Engineer: The target is deoxyuridine 5'-triphosphate nucleotidohydrolase from Halorubrum, and the binder is a 75-residue minibinder.
Target sequence: MFDSGATVAAALEAGDADLDDAQRQPNGVDLTVGEVFEQTTPGRIGRDGKGVGEREPVATEDGAYRLEAGTYVVRYGEPVRIPDGRIGFVLPRSTLLRNSCTLDTAVWDAGYEGVGEGRLDVGHAIEVEPGARIAQLVLAEADHDGTYEGAYQEENL
Starting binder sequence: SPAYLYSPEELARRIRRVILRKIELVGPLSKEEIYALAERLFARKARRNPGLSRDSPAYAAVQAEVEQLVRELHQ

A model of the two together, with the target as the first chain:
């Protein structure tokens, strides 16, 4: 079962999110662009450890990110707190897909709290304003074996 | 909300709203918790708005609004 938009909004607001009415959707909450980054050094994924490559922020021009085709990291504009008994999925809004872009975000486990990030693939040049709605968070019921204890807990708060 | 600047009054009103909604959802907050939350909320807005800082008129407006809110809730 997926939660109603009001339930998702309450979960985000319990995590201190400041939501506009336009972000509230029937079965989710739209997430906005907070910041955009380019990865500049390689990361490493080992059996016992991991590291994310270094990133540099992309500057806005005239109040917008002017993005050439390529891959970027997006930090969303909203903090989230995934309730117990739920997992979160973040999917791109259709307008992003219709402009030859997509977002990939990992599953957000129950108990995760932070300002999350996603991989923004830009297939054709696009302008995106900070604060523009690019994704939607939905919450699904989950029978999970514990809560999030990962390295990104409380990230970017 | 877009990343462009709010007026000092609008930012103060939005931060007050977030605090009140938090209290509604998780129960009463102490004075210290309210002040800490307000600082975190302002810092988050400032990260997305390069013209905002603790020296901005908006910060003074937020501080005044939060002090008033604390008086309302703890008297």
């Amino acid at each position: 079962m997926f939660d109603s938009g009001a339930t998702v909004a309450a979960a985000l607001e319990a995590g201190d999110a400041d939501l506009d009415d336009a972000q509230r959707q029937p079965n989710g909450v739209d997430l906005t662009v907070g910041e955009v980054f380019e990865q500049t050094t390689p990361g490493r994924i080992g059996r016992d450890g991991k590291g994310v490559g270094e990133r540099e922020p992309v500057a806005t021009e005239d109040g917008a990110y002017r993005l050439e085709a390529g891959t970027y990291v997006v930090r969303y504009g909203e903090p989230v707190r995934i309730p117990d008994g739920r997992i979160g999925f973040v999917l791109p809004r259709s307008t992003l897909l219709r402009n030859s872009c997509t977002l990939d975000t990992a599953v957000w486990d129950a108990g995760y709290e932070g300002v999350g990030e996603g991989r923004l693939d830009v297939g054709h040049a696009i302008e995106v304003e900070p604060g523009a709605r690019i994704a939607q968070l939905v919450l699904a019921e989950a029978d999970h074996d514990g809560t999030y204890e990962g390295a990104y807990q409380e990230e970017n708060l | 909300s877009p990343a462009y600047l709010y007026s000092p009054e609008e930012l103060a009103r939005r931060i007050r709203r977030v605090i009140l909604r938090k209290i509604e959802l998780v129960g009463p907050l102490s004075k210290e918790e309210i002040y800490a939350l307000a600082e975190r909320l302002f810092a988050r807005k400032a990260r997305r708005n390069p013209g905002l800082s603790r020296d901005s008129p908006a910060y003074a407006a937020v501080q005044a609004e939060v002090e008033q809110l604390v008086r309302e809730l703890h008297q």
Every structure and every verdict on binding here is computed; nothing was measured in the laboratory. The first candidate carries two substitutions in helix 2, L41F and R44H. How does it fare?

Analyst: It is predicted to impair binding severely, so the starting design remains the current lead. In the lead, R44 hydrogen-bonds to the backbone of the target's D16 and lies against P79, while L41 only grazes D16. In the candidate the whole binder settles differently: H44 rests on E13, and F41 still only grazes D16. Histidine is shorter than arginine and usually uncharged, which may cost the D16 anchor, but the paired changes can't be separated.

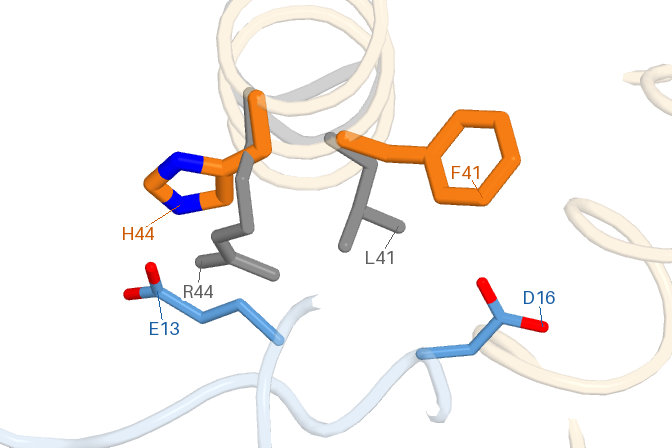
L41F and R44H in close-up, with the old side chains in gray, the new ones in orange, and the target's E13 and D16 in blue. Only one of the repeated predictions is pictured each time, with dashes for its possible hydrogen bonds; some don't hold up in repeat predictions, and the text doesn't count them.

Engineer: What if R44H comes with V66A, in helix 3, instead?

Analyst: This one is also expected to be a weaker binder, though by a smaller margin, and the lead stands. H44 has only slight contact with the target's P79 and V115, and the hydrogen bond to D16 is gone. Residue 66 has no steady target contact as valine or alanine. K22, in helix 1, also loses its hydrogen bond to the backbone of A14 and its packing on D16. The likeliest reason is a looser hold around D16, with V66A's share unknown.

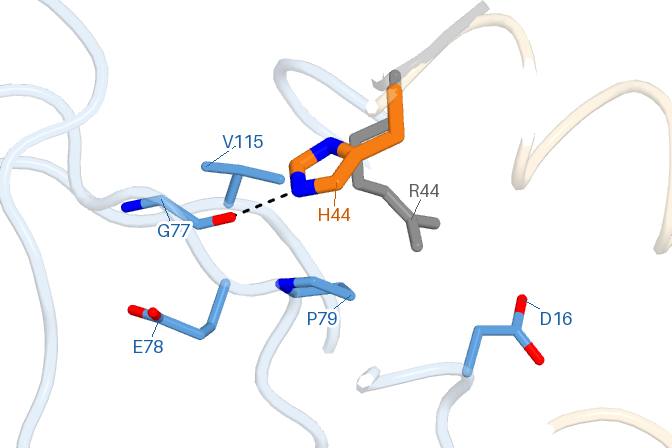
R44H in close-up, with the target's D16, G77, E78, P79 and V115.

Engineer: Next is Y6R, in the loop before helix 1, together with L37S in helix 2.

Analyst: The pair is predicted to improve binding, and both substitutions carry forward into a new lead. L37 packs on the target's D16; S37 hydrogen-bonds to it instead. A small polar side chain plausibly suits an acidic residue better than a greasy one does. Residue 6 has no steady contact before or after, so its contribution is unclear. Elsewhere, V26 now packs on A14 and R40 on L157, while R17 loses its salt bridge with D18.

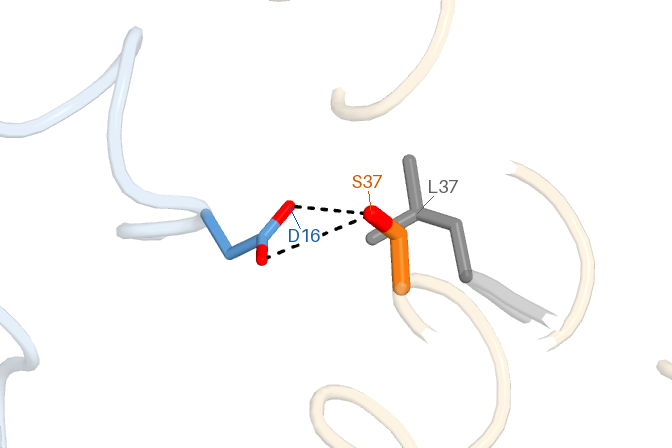
L37S in close-up, with the target's D16.

Engineer: On that lead, V18Y changes a single residue in helix 1.

Analyst: It is predicted to destabilize the complex badly, and V18 stays. Valine packs on the target's D18. With tyrosine, the model finds no placement it can trust, so there are no new contacts to interpret. Since this is the only change, the loss belongs to it; tyrosine's much greater size is a probable cause.

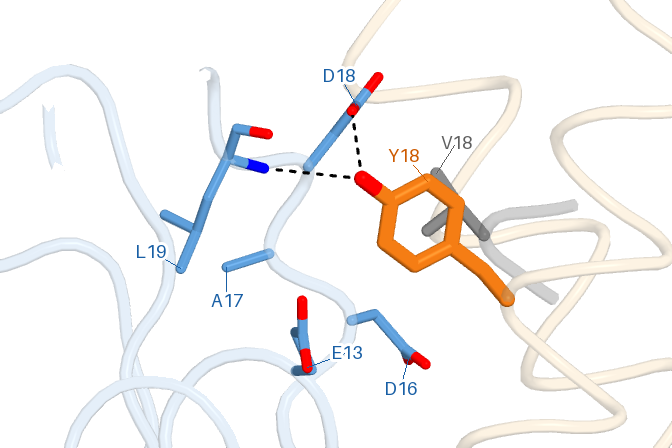
V18Y in close-up, with the target's E13, D16, A17, D18 and L19.

Engineer: Another single substitution, R48Q, sits near the end of helix 2.

Analyst: The complex is predicted to be stabilized, and Q48 joins the lead. R48 hydrogen-bonds to the target's T32 and to the backbone of V33. Q48 keeps both bonds and adds packing on G34, P130 and G131. It seems that this spot rewards a polar side chain but doesn't need a positive charge. R14 also gains a hydrogen bond to the backbone of L19, and K45 now packs on D18.

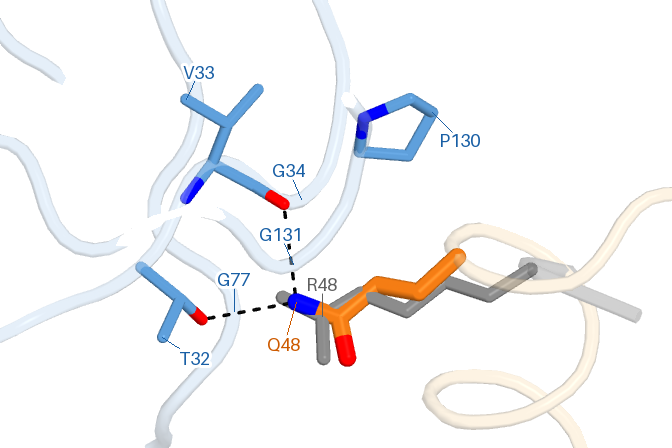
R48Q in close-up, with the target's T32, V33, G34, G77, P130 and G131.

Engineer: Now two arginines in helix 2 change together: R40Y and R47L.

Analyst: Binding is predicted to suffer heavily, so both arginines remain. R40 packs on the target's L157, and R47 lightly touches G34, E35, P130 and N156. The candidate's pose is too uncertain to show what replaces those contacts. Both substitutions remove a positive charge near an acidic surface, a reasonable suspect, though the result can't be divided between them.

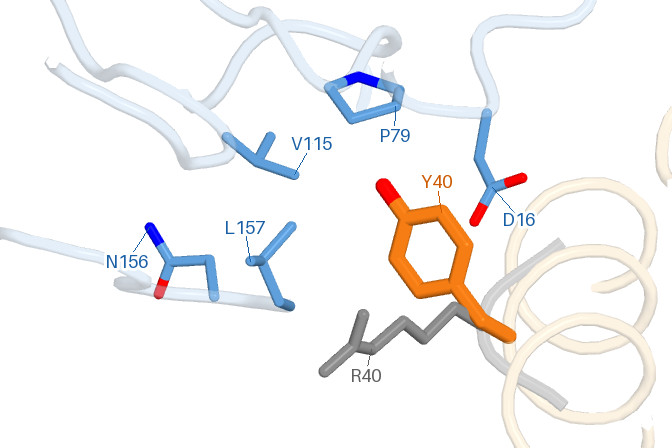
R40Y in close-up, with the target's D16, P79, V115, N156 and L157.

Engineer: Does R44H behave differently alone, on the current lead?

Analyst: It does: predicted binding is essentially unchanged, and with no gain the lead keeps R44. The arginine's hydrogen bond to the backbone of D16 disappears, but H44 packs on both P79 and L157. Nearby, R47 gains packing on E35 and a hydrogen bond to the backbone of N156. These gains may offset the loss. Histidine therefore looks tolerable here, at least in this version of the binder.

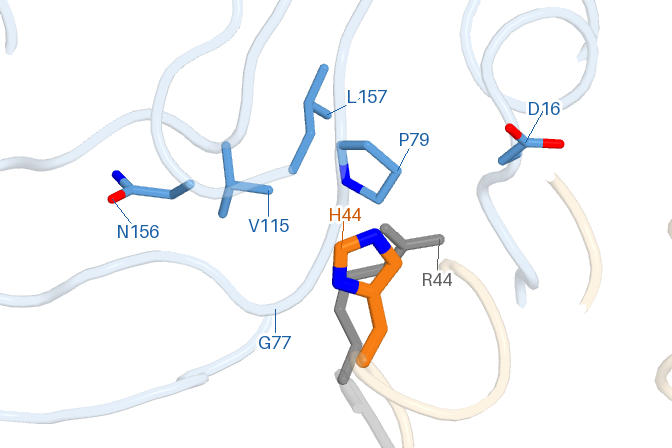
R44H in close-up, with the target's D16, G77, P79, V115, N156 and L157.

Engineer: The next candidate has L41R and K45Q, one helical turn apart in helix 2.

Analyst: It is expected to be a much weaker binder, and neither change is kept. R41 does form a salt bridge with the target's D18, but Q45 loses the one K45 made there, along with its packing. R14 stops packing on D18, and R44 gives up its hydrogen bond to D16. Neutral glutamine can't replace lysine's charge, so the new arginine appears to shift the charge pairing rather than add to it.

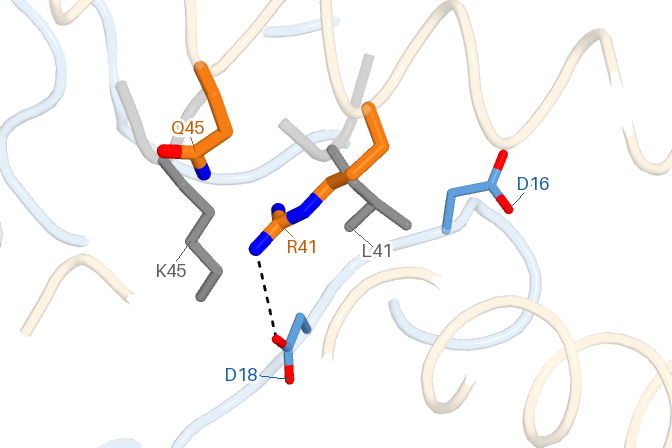
L41R and K45Q in close-up, with the target's D16 and D18.

Engineer: L25F, near the end of helix 1, is combined with K45E.

Analyst: This pair is predicted to impair binding severely; the lead is unchanged. L25 packs on the target's A10, E13 and A14, and K45 pairs with D18. No dependable pose emerges for the candidate. Glutamate would put a negative charge where lysine meets an aspartate, so repulsion is a plausible cause, but L25F may contribute too.

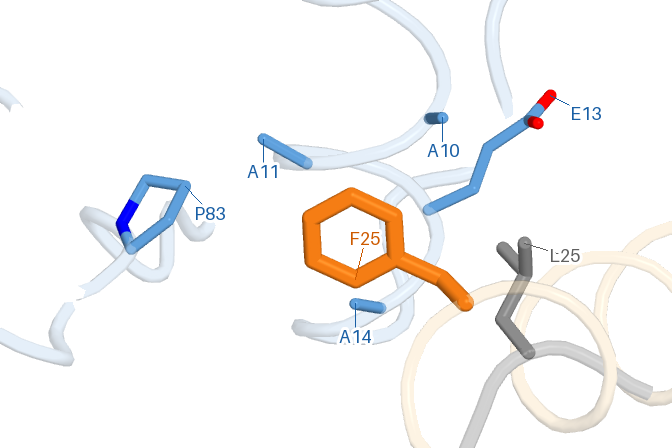
L25F in close-up, with the target's A10, A11, E13, A14 and P83.

Engineer: Then L25F appears again, this time with R47I in helix 2.

Analyst: The predicted loss is again large, and the lead keeps L25 and R47. This time the contacts are visible: F25 packs on the target's A10, A11 and A14 but no longer on E13, while I47 packs on E35. V26 comes off A14, R40 leaves L157, and R44 loses its hydrogen bond to D16. Phenylalanine's bulk may disturb its neighbors, though R47I could share the blame.

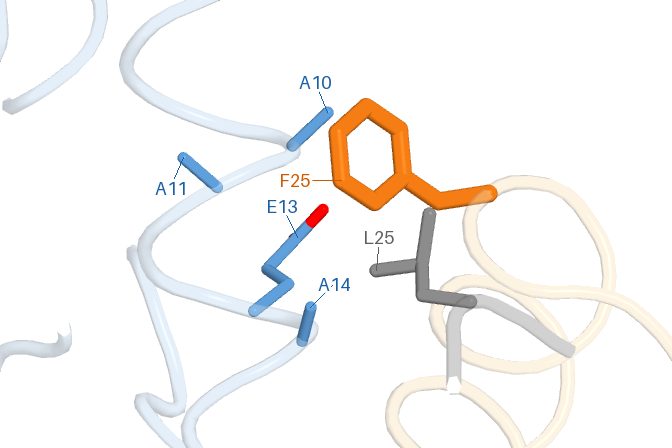
L25F in close-up, with the target's A10, A11, E13 and A14.

Engineer: What about R14E in helix 1 with R40L in helix 2?

Analyst: The complex is predicted to be strongly destabilized, and both arginines stay. R14 makes salt bridges with the target's D18 and D20, and R40 packs on L157. The candidate has no reliable pose to compare. Reversing the charge at 14, opposite two aspartates, is a likely source of trouble, but R40L changes at the same time.

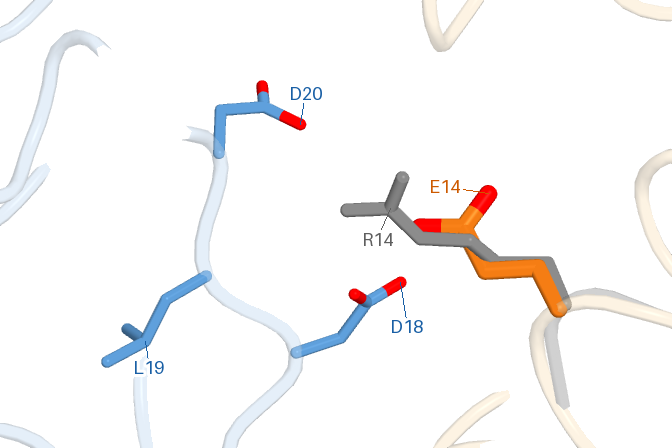
R14E in close-up, with the variant laid onto the earlier design's pose and the target's D18, L19 and D20 shown.

Engineer: R14L is milder, since it only removes the charge. It comes with R44K.

Analyst: Even so, it is expected to be a far weaker binder, and the lead holds. Leucine can't form the salt bridges that R14 makes with the target's D18 and D20, which probably matters. Lysine keeps the positive charge at 44, where arginine bonds to the backbone of D16 and packs on P79. The model again can't place the binder with confidence, so the role of R44K stays open.

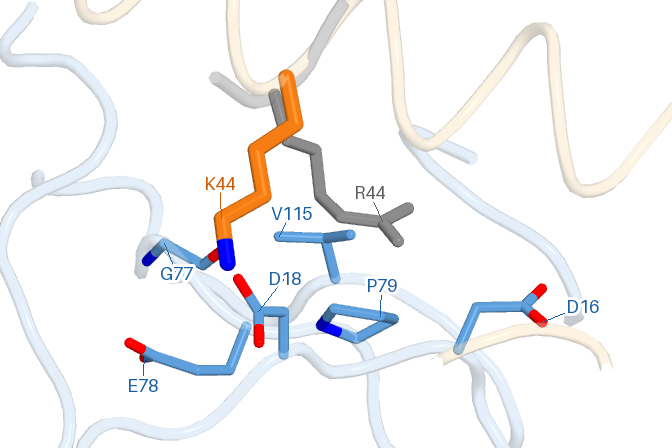
R44K in close-up, with the target's D16, D18, G77, E78, P79 and V115.

Engineer: Helix 1 takes both changes in the next candidate, R14P and K22R.

Analyst: Predicted binding drops sharply, and neither is adopted. R22 keeps K22's salt bridge with the target's D16 and its packing there and on A14, even adding a hydrogen bond to A14's backbone. P14 merely brushes D18, and Q48 loses its bonds to T32 and V33. Suspicion falls on R14P, because proline has no charge and tends to disrupt helices, though K22R was not tested alone.

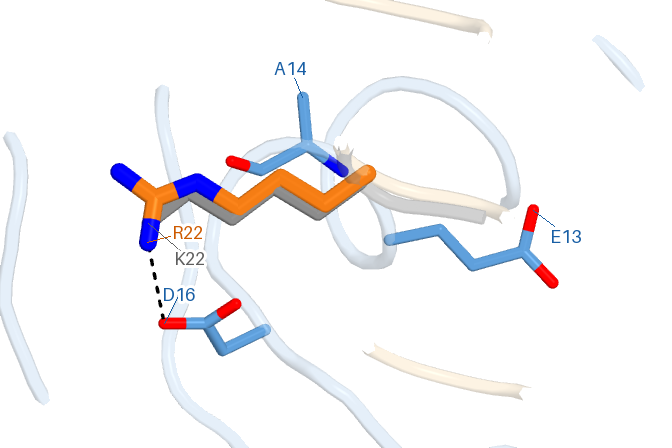
K22R in close-up, with the target's E13, A14 and D16.

Engineer: I15V in helix 1 comes with H74F in helix 3.

Analyst: Together they are predicted to improve binding, and both enter the lead. Neither position has steady contact with the target, before or after. Two contacts even vanish: R14's hydrogen bond to L19 and K22's packing on A14. The interface doesn't account for the gain, and which substitution matters is unknown.

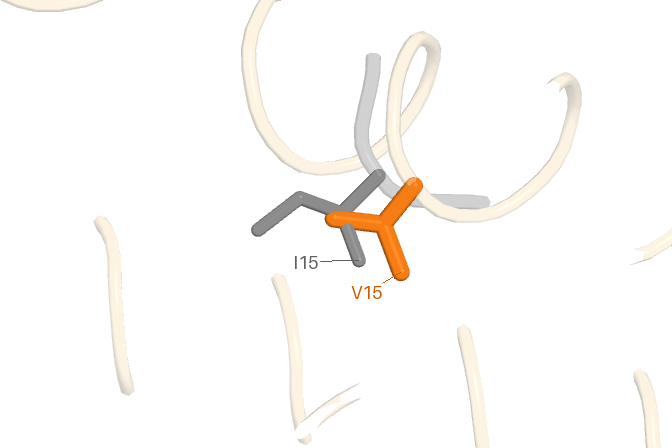
I15V in close-up; no target residue is close enough to be drawn.

Engineer: Two neighbors in helix 2 change next: R47I and Q48E.

Analyst: That candidate is predicted to be a weaker binder, so R47 and Q48 stay. In this lead, R47 forms a salt bridge with the target's E35 and packs on it; I47 keeps only the packing. Q48's hydrogen bonds to T32 and V33 vanish, leaving E48 with glancing contacts. Losing a positive charge beside E35 and adding a negative one nearby probably both hurt, in unknown proportions.

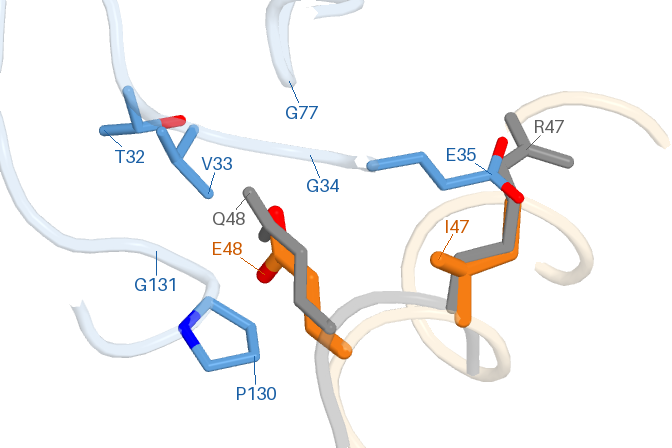
Q48E and R47I in close-up, with the target's T32, V33, G34, E35, G77, P130 and G131.

Engineer: R40K keeps the charge in helix 2, and Q48G accompanies it.

Analyst: The complex is nevertheless predicted to be much less stable, and the lead is retained. R40 has a salt bridge with the target's D16 and packs on L157, yet K40 makes no steady contact. G48 makes none either, losing the bonds to T32 and V33 and the packing on G131. Glycine has no side chain to make such contacts, a likely part of the loss.

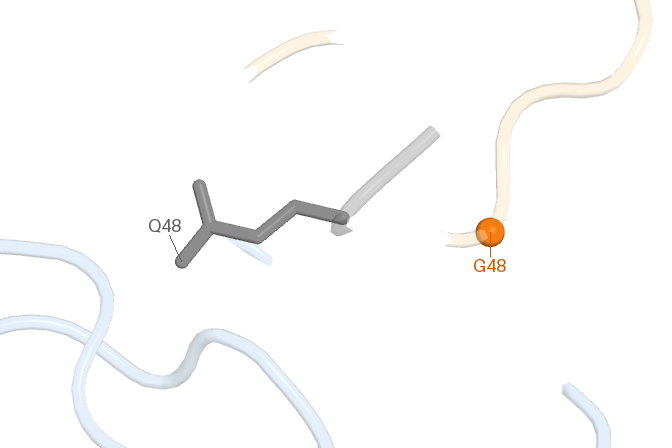
Q48G in close-up, with the old binder laid onto the new pose; no target residue is close enough to be drawn.

Engineer: R44W is a single change in helix 2.

Analyst: It is predicted to impair binding, and R44 remains. Curiously, W44 touches more of the target: it packs on D16, P79, V115 and L157 and hydrogen-bonds to the backbone of N156. It loses the bond to D16's backbone, and Q48 no longer packs on G131. The contact list doesn't clearly explain the drop; tryptophan's bulk may carry a cost that contacts don't show.

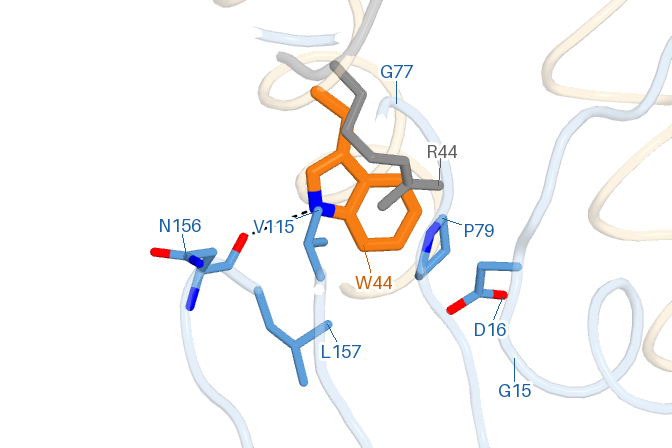
R44W in close-up, with the target's G15, D16, G77, P79, V115, N156 and L157.

Engineer: And S37L, which restores the original leucine in helix 2, together with Q48M?

Analyst: This is expected to be a far weaker binder, so S37 and Q48 are kept. L37 packs on the target's D16 where serine hydrogen-bonds to it. M48 packs on G34 but loses the bonds to T32 and V33. Both substitutions trade polar side chains for greasy ones, the probable weakness, though their effects can't be separated.

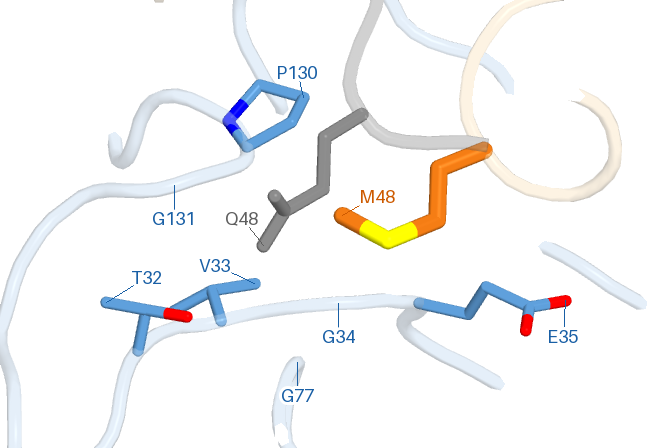
Q48M in close-up, with the target's T32, V33, G34, E35, G77, P130 and G131.

Engineer: Which design ends up best, and what does it carry?

Analyst: The best is the lead with Y6R, L37S, R48Q, I15V and H74F, predicted to bind far more strongly than the start.
Final binder sequence: SPAYLRSPEELARRVRRVILRKIELVGPLSKEEIYASAERLFARKARQNPGLSRDSPAYAAVQAEVEQLVRELFQ

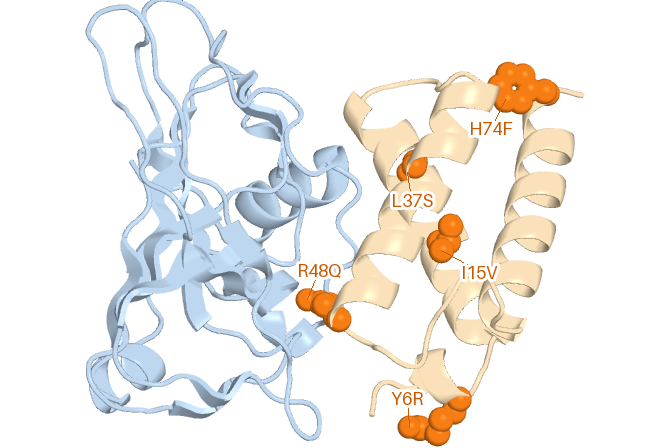
The whole final complex, with the target in pale blue, the binder in pale orange, and the side chains that differ from the start as orange spheres.

Engineer: So what does this target want from a binder?

Analyst: The predictions favor positive side chains facing its acidic patch. In helix 1, R14 meets D18 and D20, R17 meets D18, R21 meets E13, and K22 meets D16. In helix 2, R40 meets D16, K45 meets D18, and R47 meets E35. Every candidate that removes the charge at 14, 45 or 47 is predicted to be worse, always alongside another change. At 40, even lysine fares badly, again in a pair.

Between those charges, the predictions favor modest greasy residues: V18, where tyrosine alone does great harm, and L25, where phenylalanine fails in both pairings. V26 also packs on A14.

Position 37 appears to suit a small polar residue beside D16, though serine was never tested alone. At 48, glutamine outperforms arginine by itself; glutamate, glycine and methionine all lose its hydrogen bonds, each in a losing pair. At 44, arginine is the safe choice: histidine alone is about equal, and tryptophan alone is worse despite touching more.

Avoid negative charges facing the acidic patch, oversized side chains in the tight spots of helix 1, and proline within that helix. Don't judge by contact count alone, either: I15V with H74F is predicted to help without touching the target.